# Fitting an antibody to a GATA-type domain

The surface in question combines a helix, where glycines lie among bulkier residues, with neighbouring strands that carry lysines and hydrophobic side chains. It belongs to a GATA-type domain-containing protein from Pleosporales, and the binder covering it is an antibody Fv. All structures and changes in binding here are predicted, not measured.

Target, possibly one domain of the full protein: MASESHQHSKEPSNPNASESPFKVTMQYDPQGEWTLHRLESATSFGCGQCNKQKKAKLVATRHGQWDDLCCNGCYGLLLSKGK

Starting binder: VH: QVQLVQSGAEVKKPGSSVKVSCKASGGTSHGLYVSWVRQAPGQGLEWMGWIMIIIRVANYAQKFQGRVIITADESSNTAYMELNSLKSEDTAVYYCAKMELLDPGGGVGWEVLIIAIWGQGTMVTVSS VL: DIVLTQTPLSLPVSLGDQASISCRSSQSVDPSIDNNFVHWYLQKPGQSPKLLIYKTSNRFSGVPDRFSGSGSGTDFTLKISRVEAEDLGVYFCSQQWDDDDRTFGAGTKLELK

Backbone model:
Amino acid sequence: MASESHQHSKEPSNPNASESPFKVTMQYDPQGEWTLHRLESATSFGCGQCNKQKKAKLVATRHGQWDDLCCNGCYGLLLSKGK
Amino acid sequence: QVQLVQSGAEVKKPGSSVKVSCKASGGTSHGLYVSWVRQAPGQGLEWMGWIMIIIRVANYAQKFQGRVIITADESSNTAYMELNSLKSEDTAVYYCAKMELLDPGGGVGWEVLIIAIWGQGTMVTVSS
Amino acid sequence: DIVLTQTPLSLPVSLGDQASISCRSSQSVDPSIDNNFVHWYLQKPGQSPKLLIYKTSNRFSGVPDRFSGSGSGTDFTLKISRVEAEDLGVYFCSQQWDDDDRTFGAGTKLELK
């Protein structure tokens, strides 16, 4: 029993979201307070969850805010813990 | 103690498709990220892509974009890799592998995903 | 984009020898960026690859301390202080530098003389 890969969702956007400082090519459906984004190119940023520098195309925002970023590893772990 | 168990060997004709399954057993779906890597006979390792099972977000190596579909069924802890339009050069052993968040320092932070635990491999032979 | 060049491609040894395997990356590794490191795998004959060393120098669970890794920039090395029969097989280095790209070296076959 297999399912399709989750594809980019065009909508909805968070009207209170801050503007991205990076070029975003895809935004995935929100999972609780987190929204995963795909960037145009691998981008260096600090992860606010693990406090390490990352160079990645995937980054999550909390409540639509770009001032406290989350790497995809921590994002996946946070979603697992939420259950 | 997670083990990855893959579906059995397949013999396919050119132009057809194959779908390989990878079930995580004896473990947890917690943070389950699965990579797919292939190895042609006598050759090295070639990364194909990976999937974040919880939200079913797949990412692909550029070489395979448009030909490979990686999917998952969270309820059964199973990932799938489907390769379309098969050619003889697609003859290979296909591995799934669990990626780990490894942190040698023991702090609060988590490491980025590292391919760590491999399935037994699935031989796919493409011949007329 | 990233190419990993392993040398030698074949390394004949006697049991008890020290062995050294080189991996050169076409793109400089920056250890200040957590997802931009070199990893090492061993594939024994007829088996799946197994992780040995992650993030340049850290031994994975269960890996004997005769294995060590080092390197920086573009040059990385795996050393085996005393080769045992169970160490024979093909060694691969690997690099990841973002979420989408992971590459492997062509492999170094460690084999008996």
């Amino acid at each position: 029993m297999a399912s399709e890969s989750h594809q980019h969702s065009k909508e909805p956007s968070n009207p209170n979201a801050s503007e991205s400082p990076f070029k975003v090519t895809m935004q995935y459906d929100p999972q609780g307070e987190w929204t995963l984004h795909r960037l145009e190119s691998a981008t260096s940023f600090g992860c606010g969850q693990c406090n390490k520098q990352k160079k990645a195309k995937l980054v999550a925002t909390r409540h639509g805010q770009w001032d406290d970023l989350c790497c995809n590893g921590c994002y996946g772990l946070l979603l697992s813990k939420g259950k | 103690q997670v083990q990855l168990v893959q579906s059995g060997a397949e013999v396919k004709k050119p132009g057809s498709s194959v779908k390989v399954s990878c079930k995580a057993s004896g473990g947890t779906s917690h943070g389950l990220y699965v990579s797919w890597v292939r190895q042609a006979p006598g050759q090295g390792l070639e990364w194909m892509g990976w999937i974040m099972i919880i939200i079913r977000v797949a990412n692909y190596a550029q070489k395979f974009q448009g030909r490979v579909i990686i999917t998952a069924d969270e309820s059964s802890n199973t990932a799938y890799m489907e390769l379309n339009s098969l050619k003889s050069e697609d003859t290979a052993v296909y591995y799934c592998a669990k990626m780990e968040l490894l942190d040698p320092g023991g702090g609060v932070g988590w490491e980025v995903l590292i391919i760590a635990i491999w399935g037994q491999g699935t031989m796919v032979t493409v011949s007329s | 984009d990233i190419v990993l060049t392993q040398t030698p491609l074949s390394l004949p040894v006697s049991l008890g020898d020290q062995a050294s395997i080189s991996c050169r990356s076409s793109q400089s590794v920056d250890p200040s960026i957590d997802n931009n490191f070199v990893h090492w795998y061993l594939q024994k004959p007829g088996q799946s690859p197994k992780l040995l060393i992650y993030k340049t120098s850290n031994r994975f669970s269960g890996v004997p301390d005769r294995f060590s890794g080092s390197g920086s920039g573009t040059d990385f090395t795996l050393k085996i202080s005393r080769v045992e029969a169970e160490d024979l097989g093909v060694y691969f280095c690997s690099q990841q530098w973002d979420d989408d790209d992971r590459t492997f070296g062509a492999g170094t076959k460690l084999e008996l003389k």

Numbering runs sequentially along each chain, rather than by an antibody convention. Binder residues are labelled heavy or light. Each mutant is built on the incumbent, the best design so far, and compared with it.

## 1. Heavy 33, light 98 and light 100

Our model estimates that proline in place of heavy Tyr33, serine in place of light Asp98 and glutamate in place of light Asp100 together boost binding. In CDR-H1, Pro33 gives up the tyrosine's hydrogen bonds to the backbone of target Asn72 and Gly76. The binder shifts, however, and heavy Leu32 settles against target Gly76 and Leu77. In CDR-L3, Ser98 only grazes the target, while Glu100 keeps the salt bridges to target Arg38 and Lys57.

The new leucine contact may outweigh the lost bonds, though no mutation can take individual credit. This mutant becomes the incumbent.

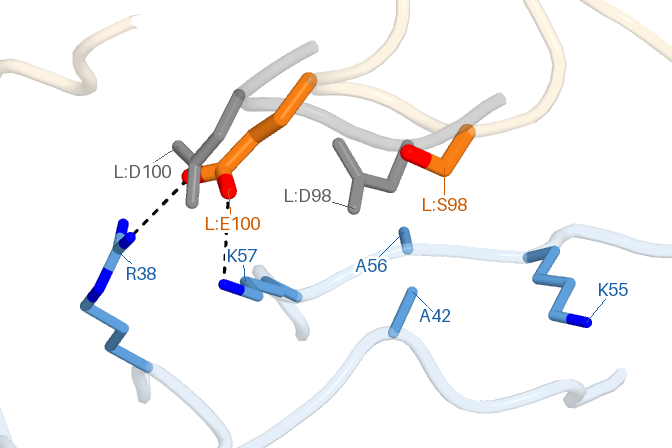
Glutamate replaces light Asp100 and serine replaces light Asp98, with old side chains gray, new ones orange, and target Arg38, Ala42 and Lys55 to Lys57 blue. Throughout, dashed lines are the polar contacts of just the one model drawn; the text counts only contacts that most of the models share.

## 2. Heavy 32

The predicted verdict on phenylalanine in place of heavy Leu32 is reduced binding. Leucine rests on Gly73, Gly76 and Leu77 of the target helix, whereas phenylalanine finds no lasting contact. Glycines leave a shallow patch on a helix, and the rigid ring may fit it poorly. Leu32 stays.

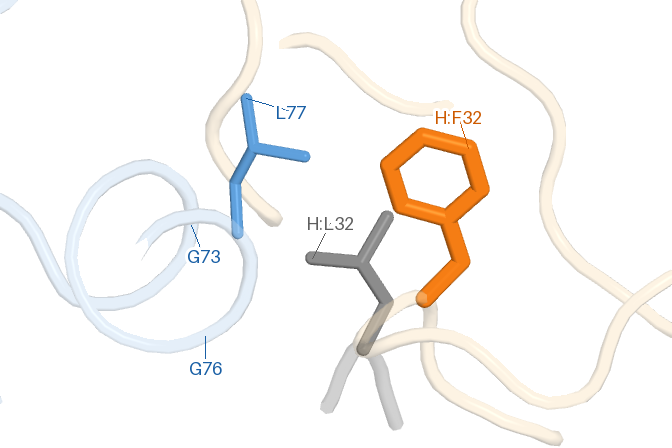
Phenylalanine replaces heavy Leu32 near target Gly73, Gly76 and Leu77.

## 3. Heavy 33, heavy 113 and light 33

This mutant has histidine in place of heavy Pro33, tyrosine in place of heavy Leu113 and serine in place of light Ile33. Next to the incumbent, it is predicted to bind far worse. His33 gains a hydrogen bond to target Asn72, and Tyr113, in CDR-H3, gains one to the backbone of target Gly73. Light 33 is disengaged either way.

Meanwhile, heavy Leu32 leaves target Gly76 and Leu77, and heavy Gly31 loses its bond to target Ser80. The larger side chains may be prying CDR-H1 off the helix. None is kept.

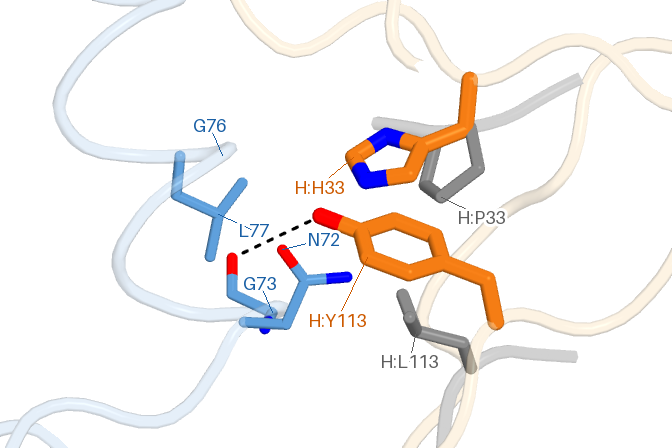
Tyrosine replaces heavy Leu113 and histidine replaces heavy Pro33 near target Asn72, Gly73, Gly76 and Leu77.

## 4. Heavy 55, heavy 101 and light 100

Take leucine in place of heavy Ile55, isoleucine in place of heavy Leu101 and tyrosine in place of light Glu100. The computed consequence is greatly weakened binding. In the incumbent, Ile55 touches target Gln31, Tyr75 and Leu79, Leu101 meets target Gly73 and Leu77, and Glu100 pairs with target Arg38 and Lys57. The mutant cannot be placed reliably on the target, so its contacts offer no explanation. The incumbent stands.

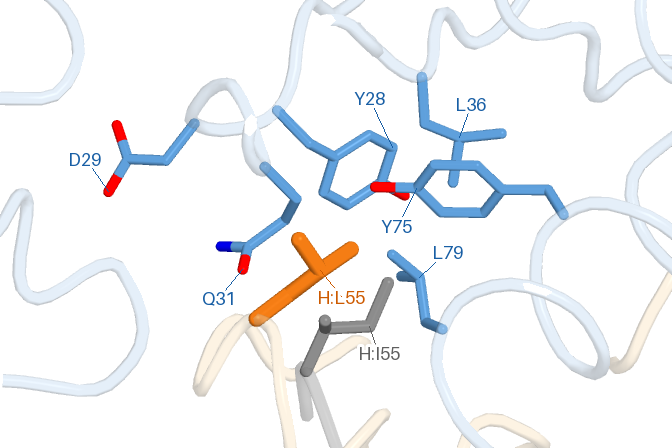
Leucine replaces heavy Ile55 near target Tyr28, Asp29, Gln31, Leu36, Tyr75 and Leu79.

## 5. Heavy 32

Carrying glutamine in place of heavy Leu32, the design is predicted to be a much weaker binder than the incumbent. The contacts with target Gly73, Gly76 and Leu77 vanish, and heavy Trp110 reaching Leu77 does not compensate. A polar amide is probably a poor match for this largely nonpolar patch. Leucine is retained.

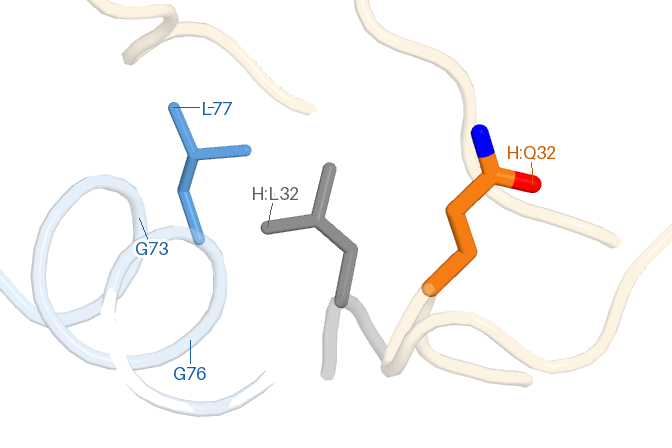
Glutamine replaces heavy Leu32 near target Gly73, Gly76 and Leu77.

## 6. Heavy 54, light 98 and light 99

Our model estimates that proline in place of heavy Ile54, glycine in place of light Ser98 and glutamine in place of light Asp99 sharply diminish binding. Beforehand, Ile54 leans on target Leu79, Ser98 is peripheral, and Asp99 bonds to the backbone of target Lys57 and Leu58. Afterwards, no dependable arrangement of the complex emerges. Proline restricts a backbone and glycine loosens it, so altered loop shapes are plausible, but the cause is unresolved. All are dropped.

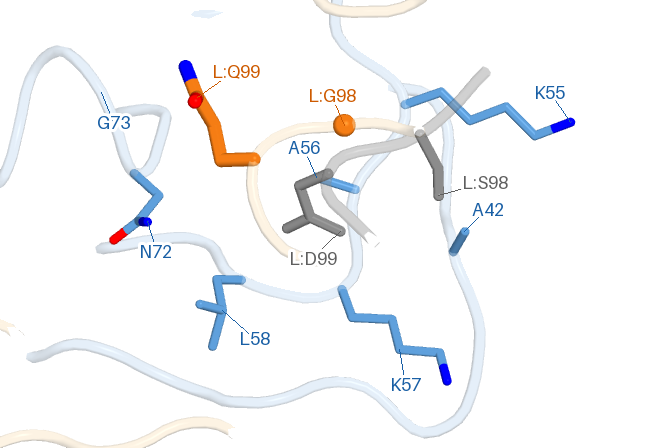
Glutamine replaces light Asp99 and glycine replaces light Ser98 near target Ala42, Lys55 to Leu58, Asn72 and Gly73.

## 7. Heavy 55

The modelled verdict on valine in place of heavy Ile55 is improved binding. One carbon smaller, this CDR-H2 residue keeps target Gln31 and Leu79 but releases Tyr75. Elsewhere, heavy Val57 reaches target Leu58, light Ser98 meets target Lys55, and light Asp99 bonds to target Asn72, although light Glu100 loses its bridge to target Arg38. Trimming the side chain may let both chains seat more closely. Val55 joins the incumbent.

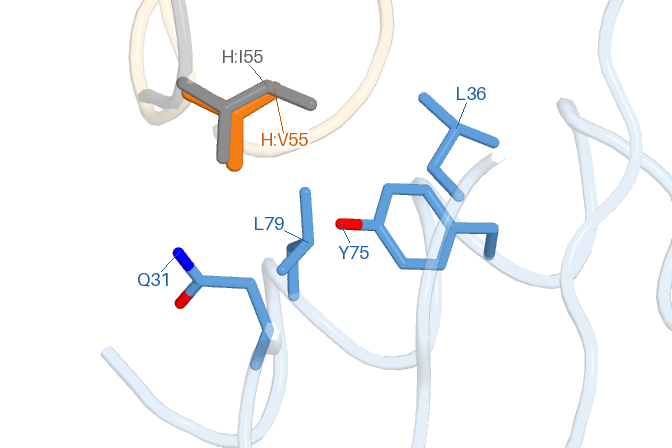
Valine replaces heavy Ile55 near target Gln31, Leu36, Tyr75 and Leu79.

## 8. Heavy 32

With threonine in place of heavy Leu32, the mutant is expected to bind far worse than the incumbent. Threonine holds none of leucine's helix contacts. The binder also moves, separating heavy Val55 from target Leu79 and heavy Leu101 from target Gly73. Short and partly polar, threonine seems unable to anchor the loop, and it is rejected.

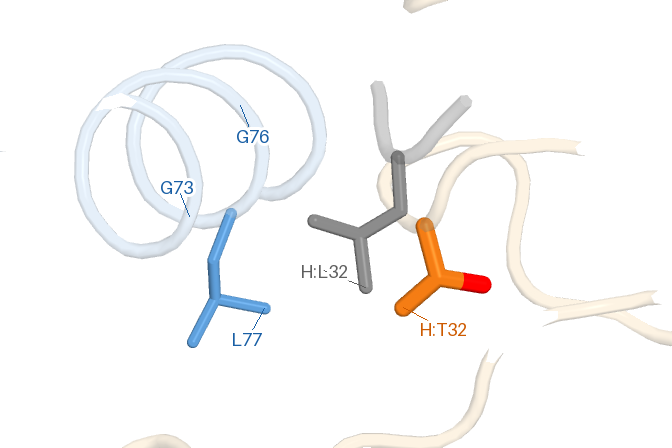
Threonine replaces heavy Leu32 near target Gly73, Gly76 and Leu77.

## 9. Heavy 54, 111 and 113

Consider leucine in place of heavy Ile54, leucine in place of heavy Glu111 and proline in place of heavy Leu113. The predicted consequence is severely weakened binding. Positions 54 and 113 still touch target Leu79 and Gly73, respectively. Glu111, however, lay against target Lys52 and bonded through its backbone to Lys54, whereas Leu111 merely brushes the surface.

Heavy His30, Leu32 and Val55 also lose helix contacts. Removing an acid beside lysines may contribute, but the mutations cannot be separated, and none is carried forward.

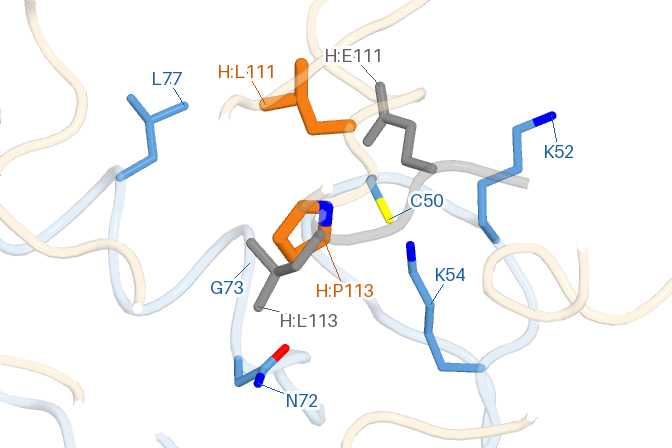
Leucine replaces heavy Glu111 and proline replaces heavy Leu113 near target Cys50, Lys52, Lys54, Asn72, Gly73 and Leu77.

## 10. Heavy 32

Carrying isoleucine in place of heavy Leu32, the design is computed to be a weaker binder. Isoleucine has leucine's size and hydrophobicity but branches nearer the backbone, and it fails to hold target Gly73, Gly76 and Leu77. Together with the phenylalanine result, this suggests that the patch selects for shape as well as nonpolar character. Leu32 remains.

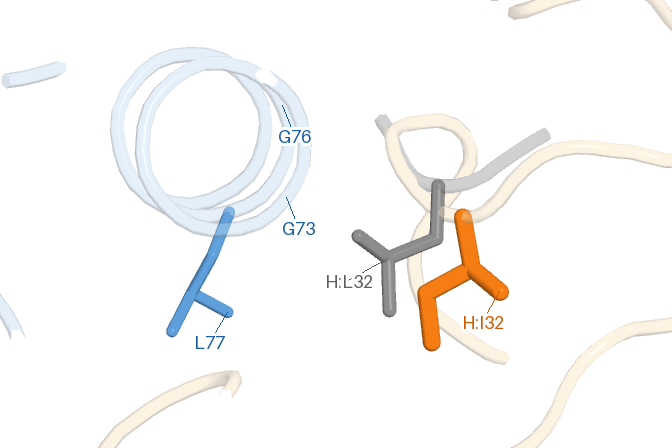
Isoleucine replaces heavy Leu32 near target Gly73, Gly76 and Leu77.

## 11. Light 100

Our model estimates that aspartate in place of light Glu100, restoring the starting residue, boosts binding. Glutamate simply lies against target Lys57, while aspartate also bonds to that residue's backbone. Heavy Trp50 and Met52 gain contact with target Asn72, and heavy Asn59 with target Leu58. The charge is unchanged, so the shorter reach probably makes the difference. Asp100 enters the incumbent.

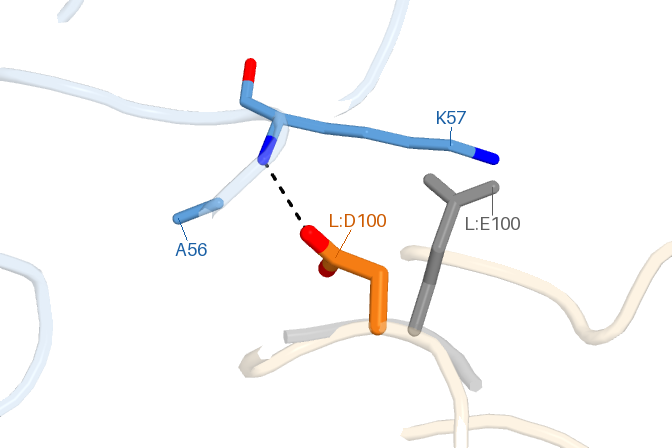
Aspartate replaces light Glu100 near target Ala56 and Lys57.

## 12. Heavy 104

The computed verdict on aspartate in place of heavy Pro104 is essentially unchanged binding. Neither residue at this CDR-H3 position engages the target consistently. Target Lys52 is in the vicinity, but no salt bridge forms, and the added charge apparently earns nothing. The incumbent keeps proline.

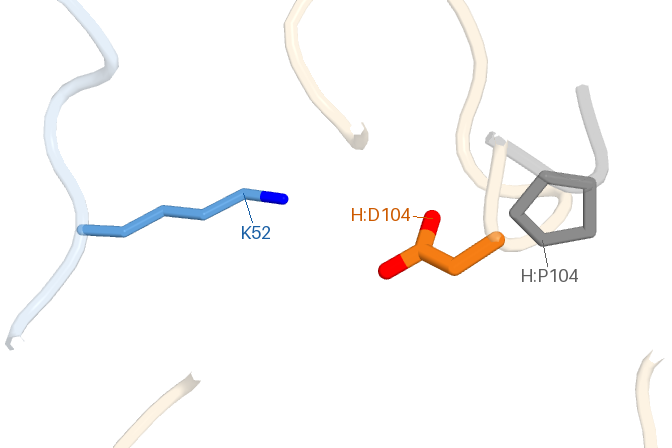
Aspartate replaces heavy Pro104, shown with target Lys52.

## 13. Light 98

With aspartate in place of light Ser98, another return to the starting residue, the mutant is predicted to bind worse than the incumbent. Serine sits against target Lys55, which aspartate only skims. Light Asp100 gains a salt bridge to target Lys57, but heavy Trp50 and Leu113 lose target Asn72, and heavy Asn59 loses target Leu58. Another acid in this aspartate-rich loop may disturb its fit. Ser98 stays, now with evidence of its own.

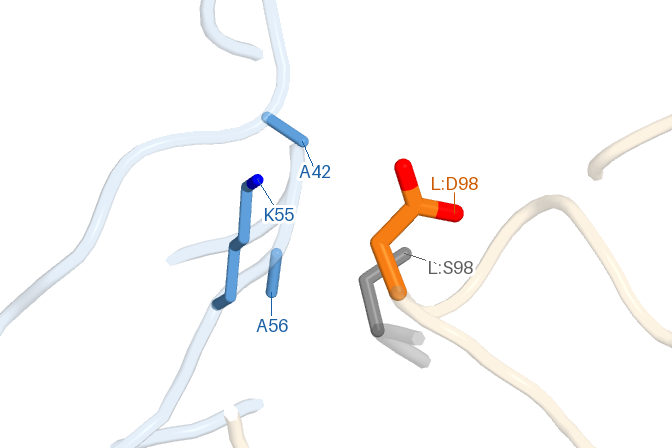
Aspartate replaces light Ser98 near target Ala42, Lys55 and Ala56.

## 14. Light 33

The expected consequence of leucine in place of light Ile33 is preserved binding. Isoleucine hovers at the interface in CDR-L1, while leucine lies along target Gln53, Lys54 and Lys55. Heavy Ile54 and Glu74 also pick up target Lys83. The extra contacts bring no clear predicted gain, perhaps because they involve flexible, exposed side chains. The incumbent is unchanged.

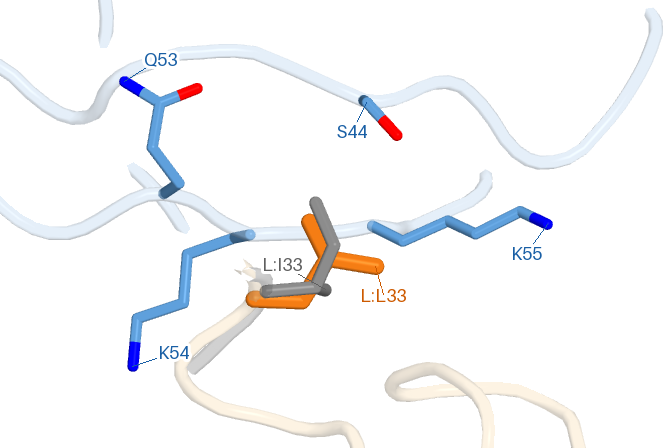
Leucine replaces light Ile33 near target Ser44, Gln53, Lys54 and Lys55.

## 15. Heavy 30, 32 and 110

Carrying glycine in place of heavy His30, histidine in place of heavy Leu32 and phenylalanine in place of heavy Trp110, the design is modelled as a weaker binder. Position 110 is marginal with either ring. CDR-H1, in contrast, lets go of the helix: positions 30 and 31 lose their backbone bonds to target Ser80, and His32 makes none of leucine's contacts. That echoes the other replacements of Leu32, though histidine is not isolated here. The mutant is set aside.

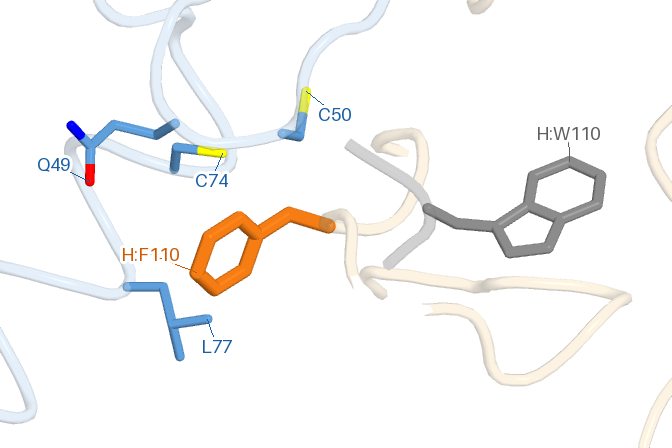
Phenylalanine replaces heavy Trp110 near target Gln49, Cys50, Cys74 and Leu77.

## 16. Light 100

Our model estimates that asparagine in place of light Asp100 leaves binding about the same. Asparagine still rests against target Lys57 but loses the bond to its backbone, which light Asp99 takes up. Since a neutral residue of similar size does as well and glutamate does less well, length appears to matter more than charge. Asp100 is kept.

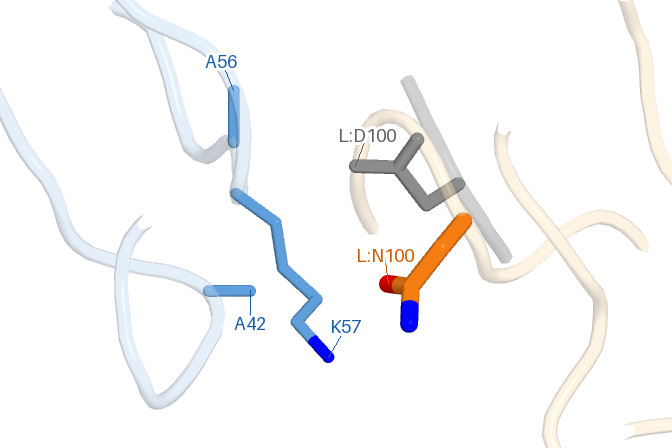
Asparagine replaces light Asp100 near target Ala42, Ala56 and Lys57.

## 17. Heavy 31, 50 and 59

The predicted verdict on aspartate in place of heavy Gly31, leucine in place of heavy Trp50 and serine in place of heavy Asn59 is greatly reduced binding. Asp31 engages target Ser80, but heavy His30 loses its bond there and heavy Leu32 slips off target Gly73 and Gly76. Leu50 lacks tryptophan's contact with target Asn72, and Ser59 keeps the bond to target Arg38 while losing Leu58. Crowding in CDR-H1 and lost bulk around CDR-H2 could both contribute. The incumbent holds.

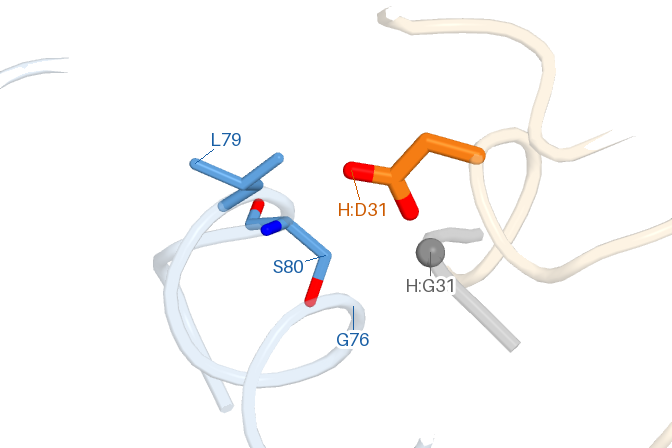
Aspartate replaces heavy Gly31 near target Gly76, Leu79 and Ser80.

## What the predictions favor

The best design is mutant 11, which differs from the start by heavy Pro33, heavy Val55 and light Ser98. It is predicted to bind far better than the starting antibody, with a confidently modelled interface.

Final binder: VH: QVQLVQSGAEVKKPGSSVKVSCKASGGTSHGLPVSWVRQAPGQGLEWMGWIMIIVRVANYAQKFQGRVIITADESSNTAYMELNSLKSEDTAVYYCAKMELLDPGGGVGWEVLIIAIWGQGTMVTVSS VL: DIVLTQTPLSLPVSLGDQASISCRSSQSVDPSIDNNFVHWYLQKPGQSPKLLIYKTSNRFSGVPDRFSGSGSGTDFTLKISRVEAEDLGVYFCSQQWSDDDRTFGAGTKLELK

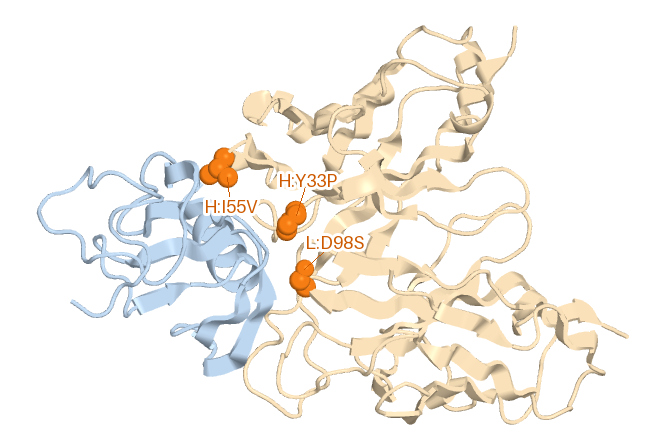
The final complex shows the target in pale blue, the binder in pale orange and the side chains that differ from the start as orange spheres.

On the target helix, the predictions favor well-fitted aliphatic side chains. Heavy Leu32 covers target Gly73, Gly76 and Leu77, supported by heavy Leu101 and Leu113, while the backbone of heavy His30 and Gly31 holds target Ser80. Heavy Ile54 and the compact Val55 meet target Leu79, and heavy Trp50 and Met52 lie against target Asn72. Of these positions, only 32 and 55 are tested alone.

Along the strands, heavy Val57 supplies a nonpolar contact with target Tyr28, Leu36 and Leu58, and heavy Asn59 bonds to target Arg38. The lysine-rich stretch takes short polar residues, many bonding to its backbone: light Asp34, Asn35, Asp99 and Asp100. Serine is preferred to aspartate at light 98, and aspartate or asparagine suits light 100.

The predictions argue against replacing heavy Leu32, even with its isomer, against lengthening light 100, and against adding acids merely because lysines are close. Above all, they disfavor new polar contacts that come at the cost of CDR-H1's seat on the helix.